# Side-chain replacements in a nanobody against peptidyl-tRNA hydrolase

The surface covered by this nanobody spans helices, strands and an adjoining loop of peptidyl-tRNA hydrolase from *Oppiella nova*, and mixes charged groups with aromatic and aliphatic side chains. All structures and outcomes described here are computed, and none has been checked by experiment.

Target sequence: MTKNLVQYIVVRGDLKWPTGALIGNACHASVAAIVKHMSTDPETQEYVSQLDSMTKVVLKADSADILQDVCHRLDQNSVKYYLWREQPEDIITCVATTPKPRDLLKPLLSHLKLFK

Starting nanobody: EVQLVESGGGLVQPGGSLRLSCAASGRTSSLQIEAWFRQAPGQEREFVAGIVLLTGSTLYADSVRGRFTNSRDNSKNTLYLQMNSLRAEDTAVYYCAADDQGSLADLRDIGQYAYWGQGTLVTVSS

The predicted pose of the binder on its target:
Amino acid sequence: MTKNLVQYIVVRGDLKWPTGALIGNACHASVAAIVKHMSTDPETQEYVSQLDSMTKVVLKADSADILQDVCHRLDQNSVKYYLWREQPEDIITCVATTPKPRDLLKPLLSHLKLFK
Amino acid sequence: EVQLVESGGGLVQPGGSLRLSCAASGRTSSLQIEAWFRQAPGQEREFVAGIVLLTGSTLYADSVRGRFTNSRDNSKNTLYLQMNSLRAEDTAVYYCAADDQGSLADLRDIGQYAYWGQGTLVTVSS
């Protein structure tokens, strides 16, 4: 039975950056979260073992403070993540969780809107 | 490069208190985690306390929980460890460590940290 694993990615929407730069940053955080945790996290291992079904949810944060709050919520619930800091600007831009059951992640992040 | 310099170690009697400081300098704006580790003679270096800089979330080793308090003065880029109710087994060289990446779950992992201080000796003896 599939665990319905999902990776949540929260991306800054207030930066006024080109769409491609925002997408690139989301990809950075997504890959980094996976690679950093691959050797120790069974759910990350399971998620990537099924390449055709690596579901992601992309949410918008309208400020750096909202990203900070997301990290705090993830920490309080023992969810591992990767916080991407973009160079040369030296600012936080997005955070990607490790893959977790949707039922665990959705309540933590459902106050944020999808990135459209 | 980041440089870390510990201070505040010394000789103290059991039940006493000390406050350690770790001053960070250099490219400190990108730091995400900081921690204290300690190494007693003949022992492996072990985690004591850590902090996630962005969120202020802290984690303590079970052996020091309730006795040690980790805090940070962001204006001075200085991490503090307030050590109360000291015991003989707290005798060790205390090291400050930091890294550009990490979450609360990474704080205990000695391999996570790229930057280390030279250490400050704490001796608890009657």

Numbering is sequential along each chain, without an antibody scheme. Every replacement is in the nanobody, and each mutant is compared with its parent, the best design so far.

## S30G and D106H

S30 in CDR1 grazes target R85, while D106 in CDR3 forms a salt bridge with target K36. Replacing both gives a predicted loss, and the mutant cannot be placed reliably. Removing the negative charge is a plausible cause, though glycine's flexibility may also contribute.

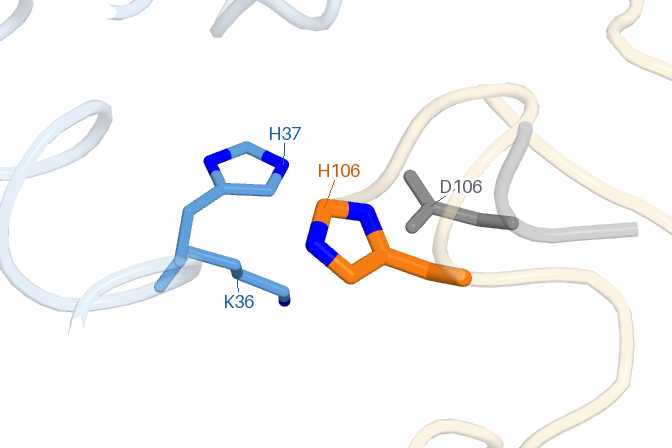
D106H beside target K36 and H37, with the old side chain gray, the new one orange and target residues blue. Throughout, dashed lines are the polar contacts of just the one model drawn; the discussion ignores those that don't recur across predictions.

## L104Y

L104 in CDR3 rests against target D75 and hydrogen-bonds to it through the backbone. Tyrosine is predicted to impair binding in this parent, so leucine stays. No dependable pose emerges, leaving no contacts to explain the loss.

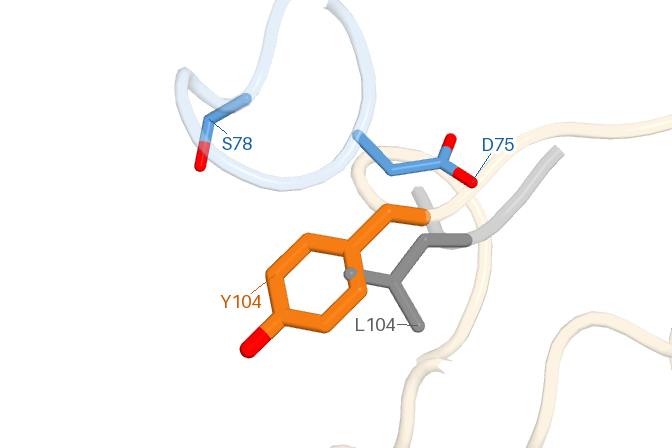
L104Y with target D75 and S78.

## L54I

L54 in CDR2 lies against target Q68, C71 and I92, with a backbone hydrogen bond to Q68. Isoleucine brings a predicted gain and is carried forward. It keeps the Q68 interactions and trades C71 and I92 for target L83, while nanobody Q101 now meets target K36. Branching nearer the backbone may suit this patch better.

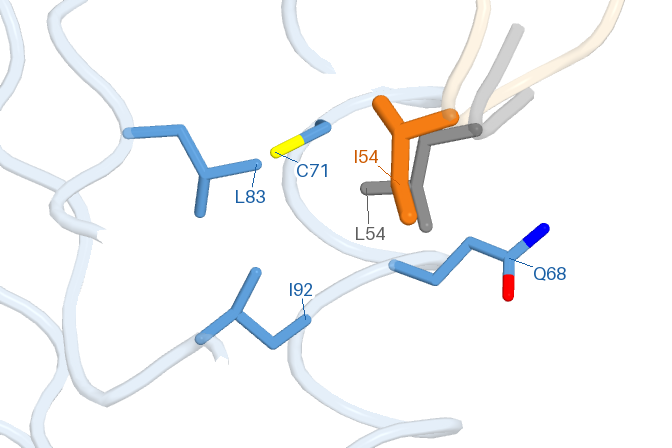
L54I among target Q68, C71, L83 and I92.

## T55M

In the new parent, T55 of CDR2 touches target C71 and H72 and hydrogen-bonds to D75 on the same helix. Methionine is predicted to be severely damaging. The binding mode becomes uncertain, probably because the longer side chain needs more room and has no hydroxyl for D75.

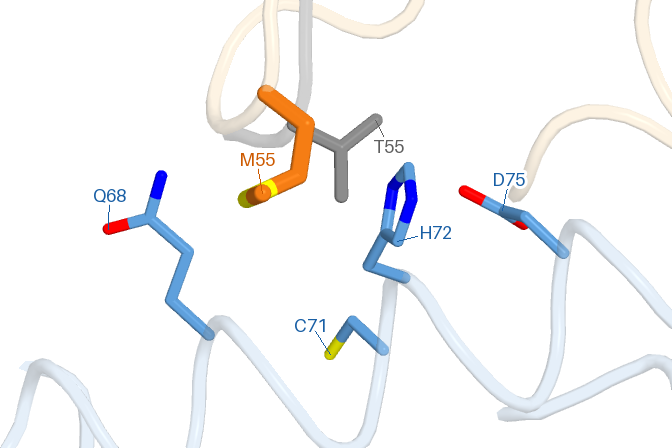
T55M laid onto the parent's pose, near target Q68, C71, H72 and D75.

## D106E

D106 now leans on target K80 and forms its salt bridge there. Glutamate is predicted to improve binding greatly, and this mutant becomes the parent. E106 pairs with target K36, hydrogen-bonds to H37 and lies against H37 and K80, suggesting that an extra methylene carries the charge to a better position. Nanobody Q101 also takes over from Q32 in hydrogen-bonding to the backbone of target L83.

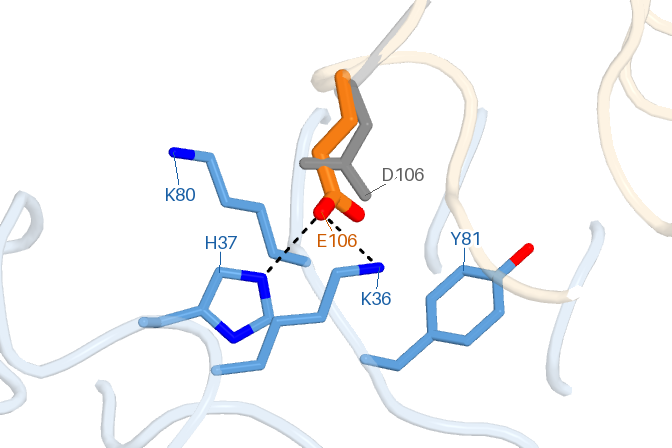
D106E with target K36, H37, K80 and Y81.

## T55D

T55 still contacts target C71 and H72 and hydrogen-bonds to D75. The predicted loss with aspartate is large. No convincing pose results, and a likely reason is that a carboxylate repels D75 where threonine's hydroxyl could donate a hydrogen bond.

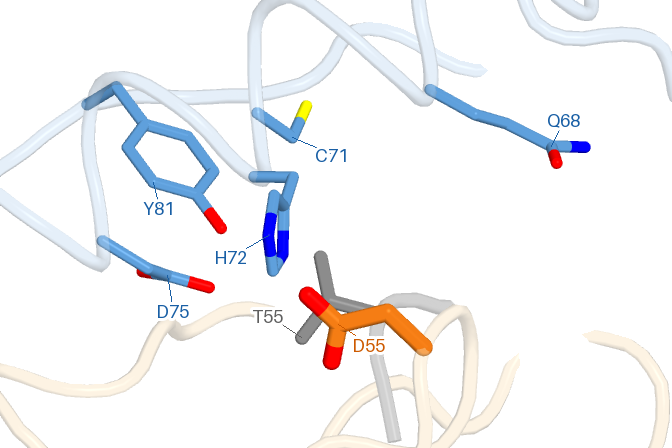
T55D laid onto the parent's pose, near target C71, H72 and D75.

## D100E

D100 in CDR3 has no lasting contact with the target. Glutamate is predicted to be tolerated without benefit, and the parent stands. E100 finds no steady partner either, consistent with a conservative change outside the contact surface.

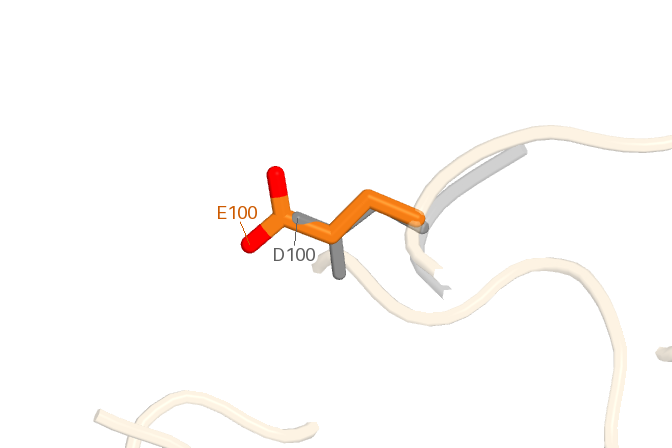
D100E, with no target residue close enough to draw.

## S103H

S103 in CDR3 sits against Y81 on a target strand. Histidine is predicted to impair binding sharply. The complex is no longer modelled with confidence, perhaps because an imidazole ring cannot fit the space that serine occupies.

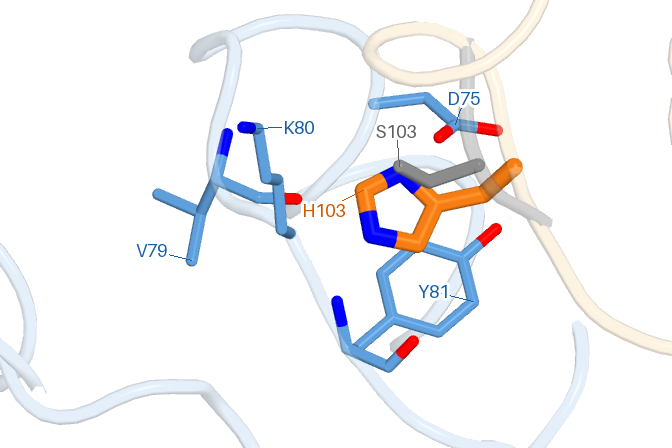
S103H laid onto the parent's pose, near target D75, V79, K80 and Y81.

## S30F and V52R

S30 only brushes target R85, and V52 in CDR2 lightly touches target D75 and Y81. Together the replacements are predicted to be highly damaging, and they leave no reliable pose. Both add bulk, so either could crowd the interface, even though arginine might in principle pair with D75.

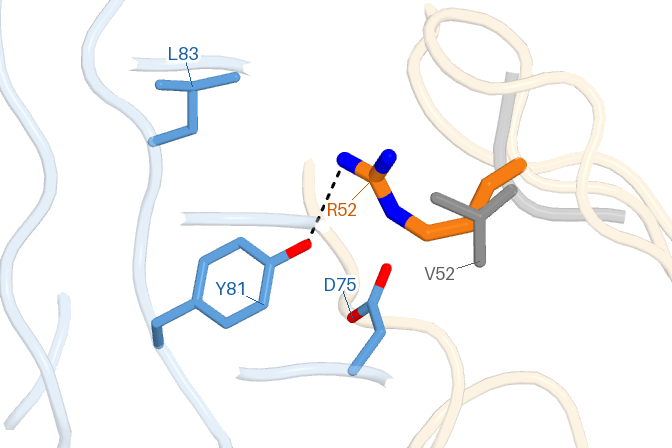
V52R with target D75, Y81 and L83.

## I54P

I54 nestles against target Q68 and L83. Proline produces a large predicted loss, with no well-defined complex. Its ring restricts the backbone and removes the amide hydrogen, which may distort CDR2 where it meets Q68.

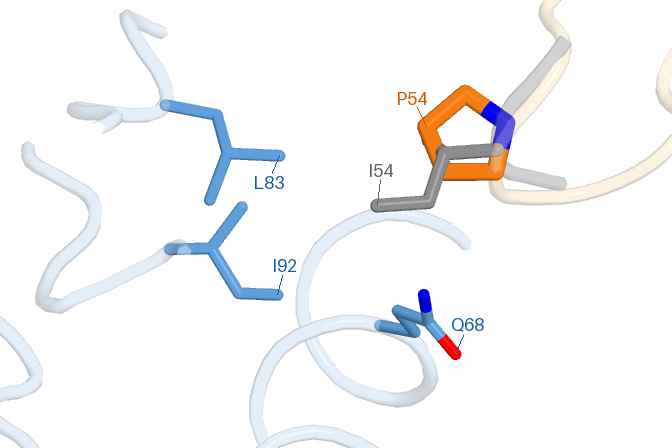
I54P beside target Q68, L83 and I92.

## L104D

L104 retains its packing and backbone hydrogen bond with target D75. Aspartate here is predicted to be very damaging. The nanobody's placement becomes doubtful, plausibly because a carboxylate now sits next to acidic D75.

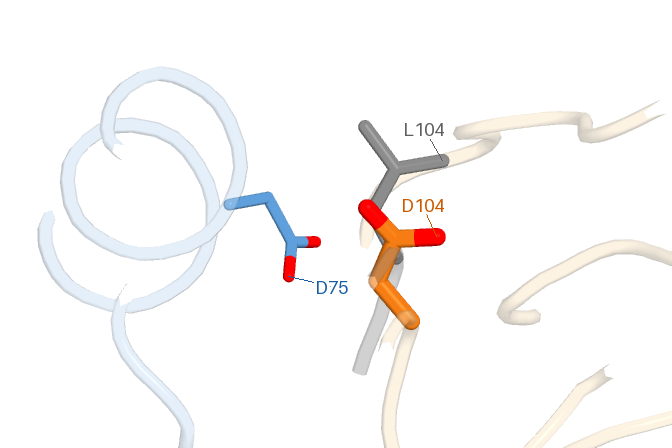
L104D next to target D75.

## Q101S and L104Y

Q101 in CDR3 contacts target Y82 and hydrogen-bonds to the L83 backbone, while nanobody L104 lies on target D75. The pair is predicted to be advantageous, and both replacements enter the parent. S101 hydrogen-bonds to target K36 and touches K36 and Y82, Y104 preserves leucine's contacts, and nanobody V52 and S57 settle against D75. Since L104Y alone gives a predicted loss in the starting design, its effect probably depends on S101 or on the replacements adopted in between.

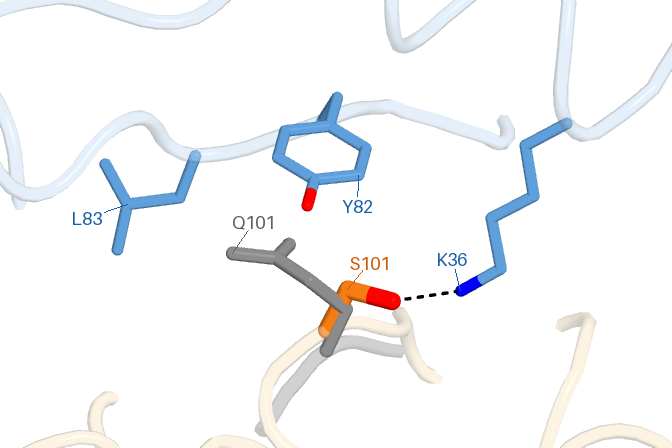
Q101S with target K36, Y82 and L83.

## L31I

L31 in CDR1 makes no persistent target contact. Isoleucine is predicted to be neutral and is not adopted. It too stays clear of the target, so exchanging these isomers seems to matter little.

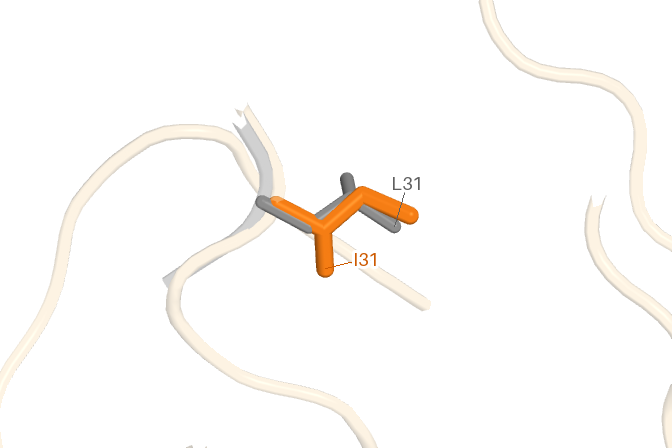
L31I, with no target residue within drawing distance.

## I33T

I33, also in CDR1, lacks a steady partner on the target. Threonine yields a predicted gain and is kept. T33 has no steady partner either, and packing is lost between nanobody Q32 and target L83 and between nanobody V52 and target D75. The contacts do not explain the gain.

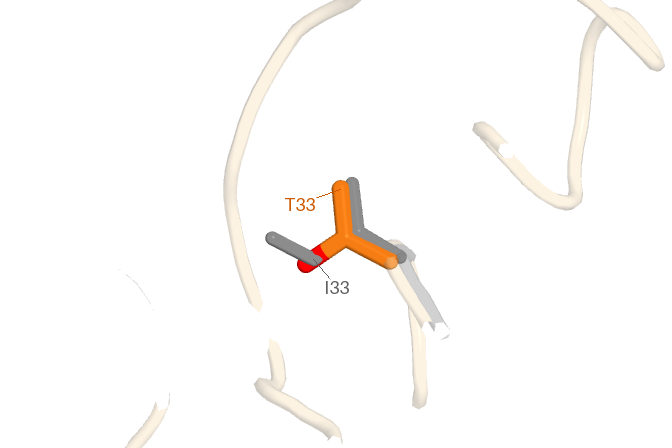
I33T, with no target residue near enough to show.

## Y104L and E106G

Y104 lies on target D75, while E106 engages target K36, H37 and K80. This mutant suffers a large predicted loss. L104 maintains the D75 contacts, but G106 merely skims K80. Elsewhere in the nanobody, S57 releases D75 and Q112 loses its hydrogen bond to K36. A new salt bridge from D99 to target K36 and renewed Q32 contacts with target L83 fail to compensate. The missing glutamate is the likelier cause, although neither replacement is isolated.

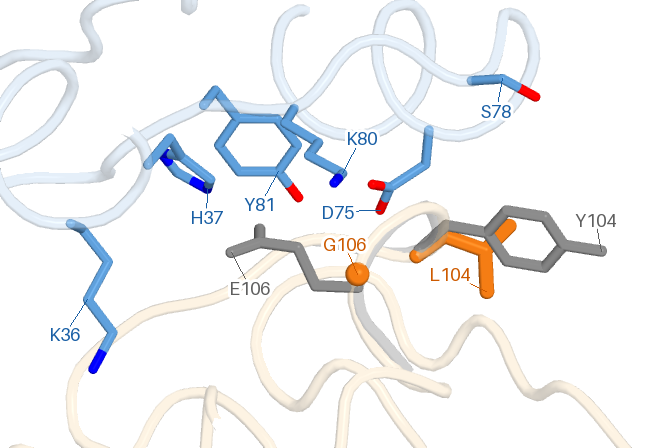
Y104L and E106G with target K36, H37, D75 and K80.

## Y104W

Y104 meets target D75 through packing and a backbone hydrogen bond. Tryptophan is predicted to leave binding about the same, so tyrosine remains. W104 keeps these interactions and also reaches target S78, suggesting room for a larger ring but little reward.

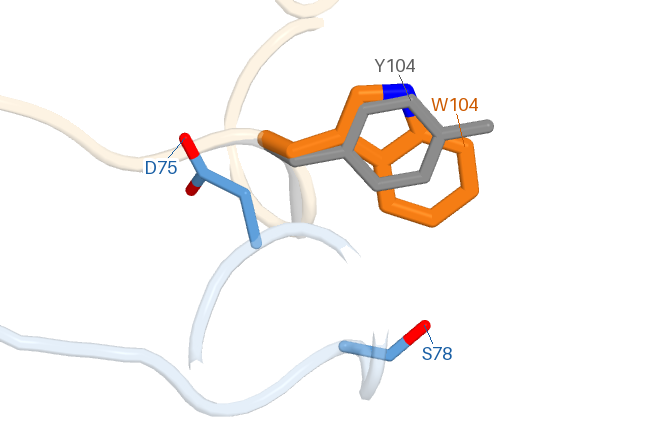
Y104W beside target D75 and S78.

## S101D

S101 hydrogen-bonds to target K36 and rests on Y82. Aspartate is predicted to impair binding. Yet D101 touches both, forming a salt bridge with K36 and a hydrogen bond with Y82, so the contacts alone do not account for the loss. The cost of burying another carboxylate at a lysine already paired with nanobody E106 may outweigh them.

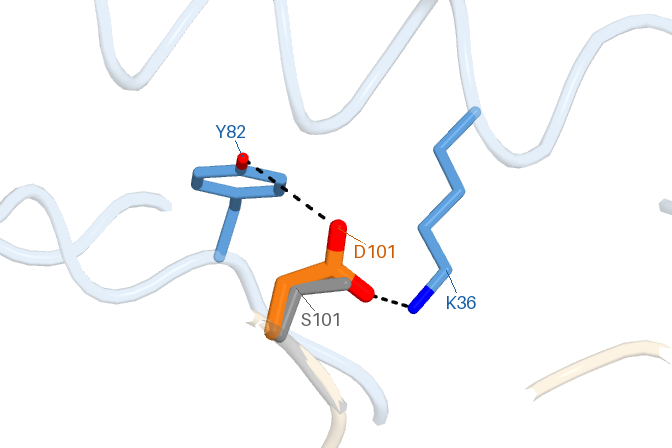
S101D with target K36 and Y82.

## The design combining I33T, L54I, Q101S, L104Y and D106E

The best design overall carries these five replacements, with a confidently modelled interface and a large predicted gain over the start.

Final nanobody: EVQLVESGGGLVQPGGSLRLSCAASGRTSSLQTEAWFRQAPGQEREFVAGIVLITGSTLYADSVRGRFTNSRDNSKNTLYLQMNSLRAEDTAVYYCAADDSGSYAELRDIGQYAYWGQGTLVTVSS

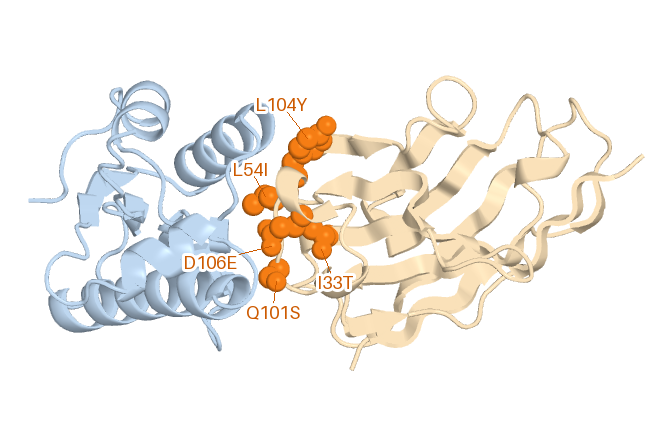
The final complex, with the target pale blue, the nanobody pale orange and side chains that differ from the start as orange spheres.

## What the target asks of a binder

The predictions favor an interface carried by CDR2 and CDR3. In CDR2, they prefer isoleucine at 54, against target Q68 and L83, and a small hydroxyl-bearing threonine at 55, which joins S57 and the backbone of 104 in hydrogen-bonding to target D75. In CDR3, they favor glutamate at 106, long enough to engage target K36, H37 and K80, with serine at 103 against target Y81 and serine over aspartate at 101 beside K36 and Y82. Position 104 accepts tyrosine or tryptophan in the final background. Threonine at 33 is favored for no evident contact reason.

The predictions argue against aspartate at 55 or 104 beside target D75, bulkier side chains at 55 or 103, and proline at 54. On the evidence of double mutants only, they also discourage removing the acid at 106 and enlarging 30 and 52 together.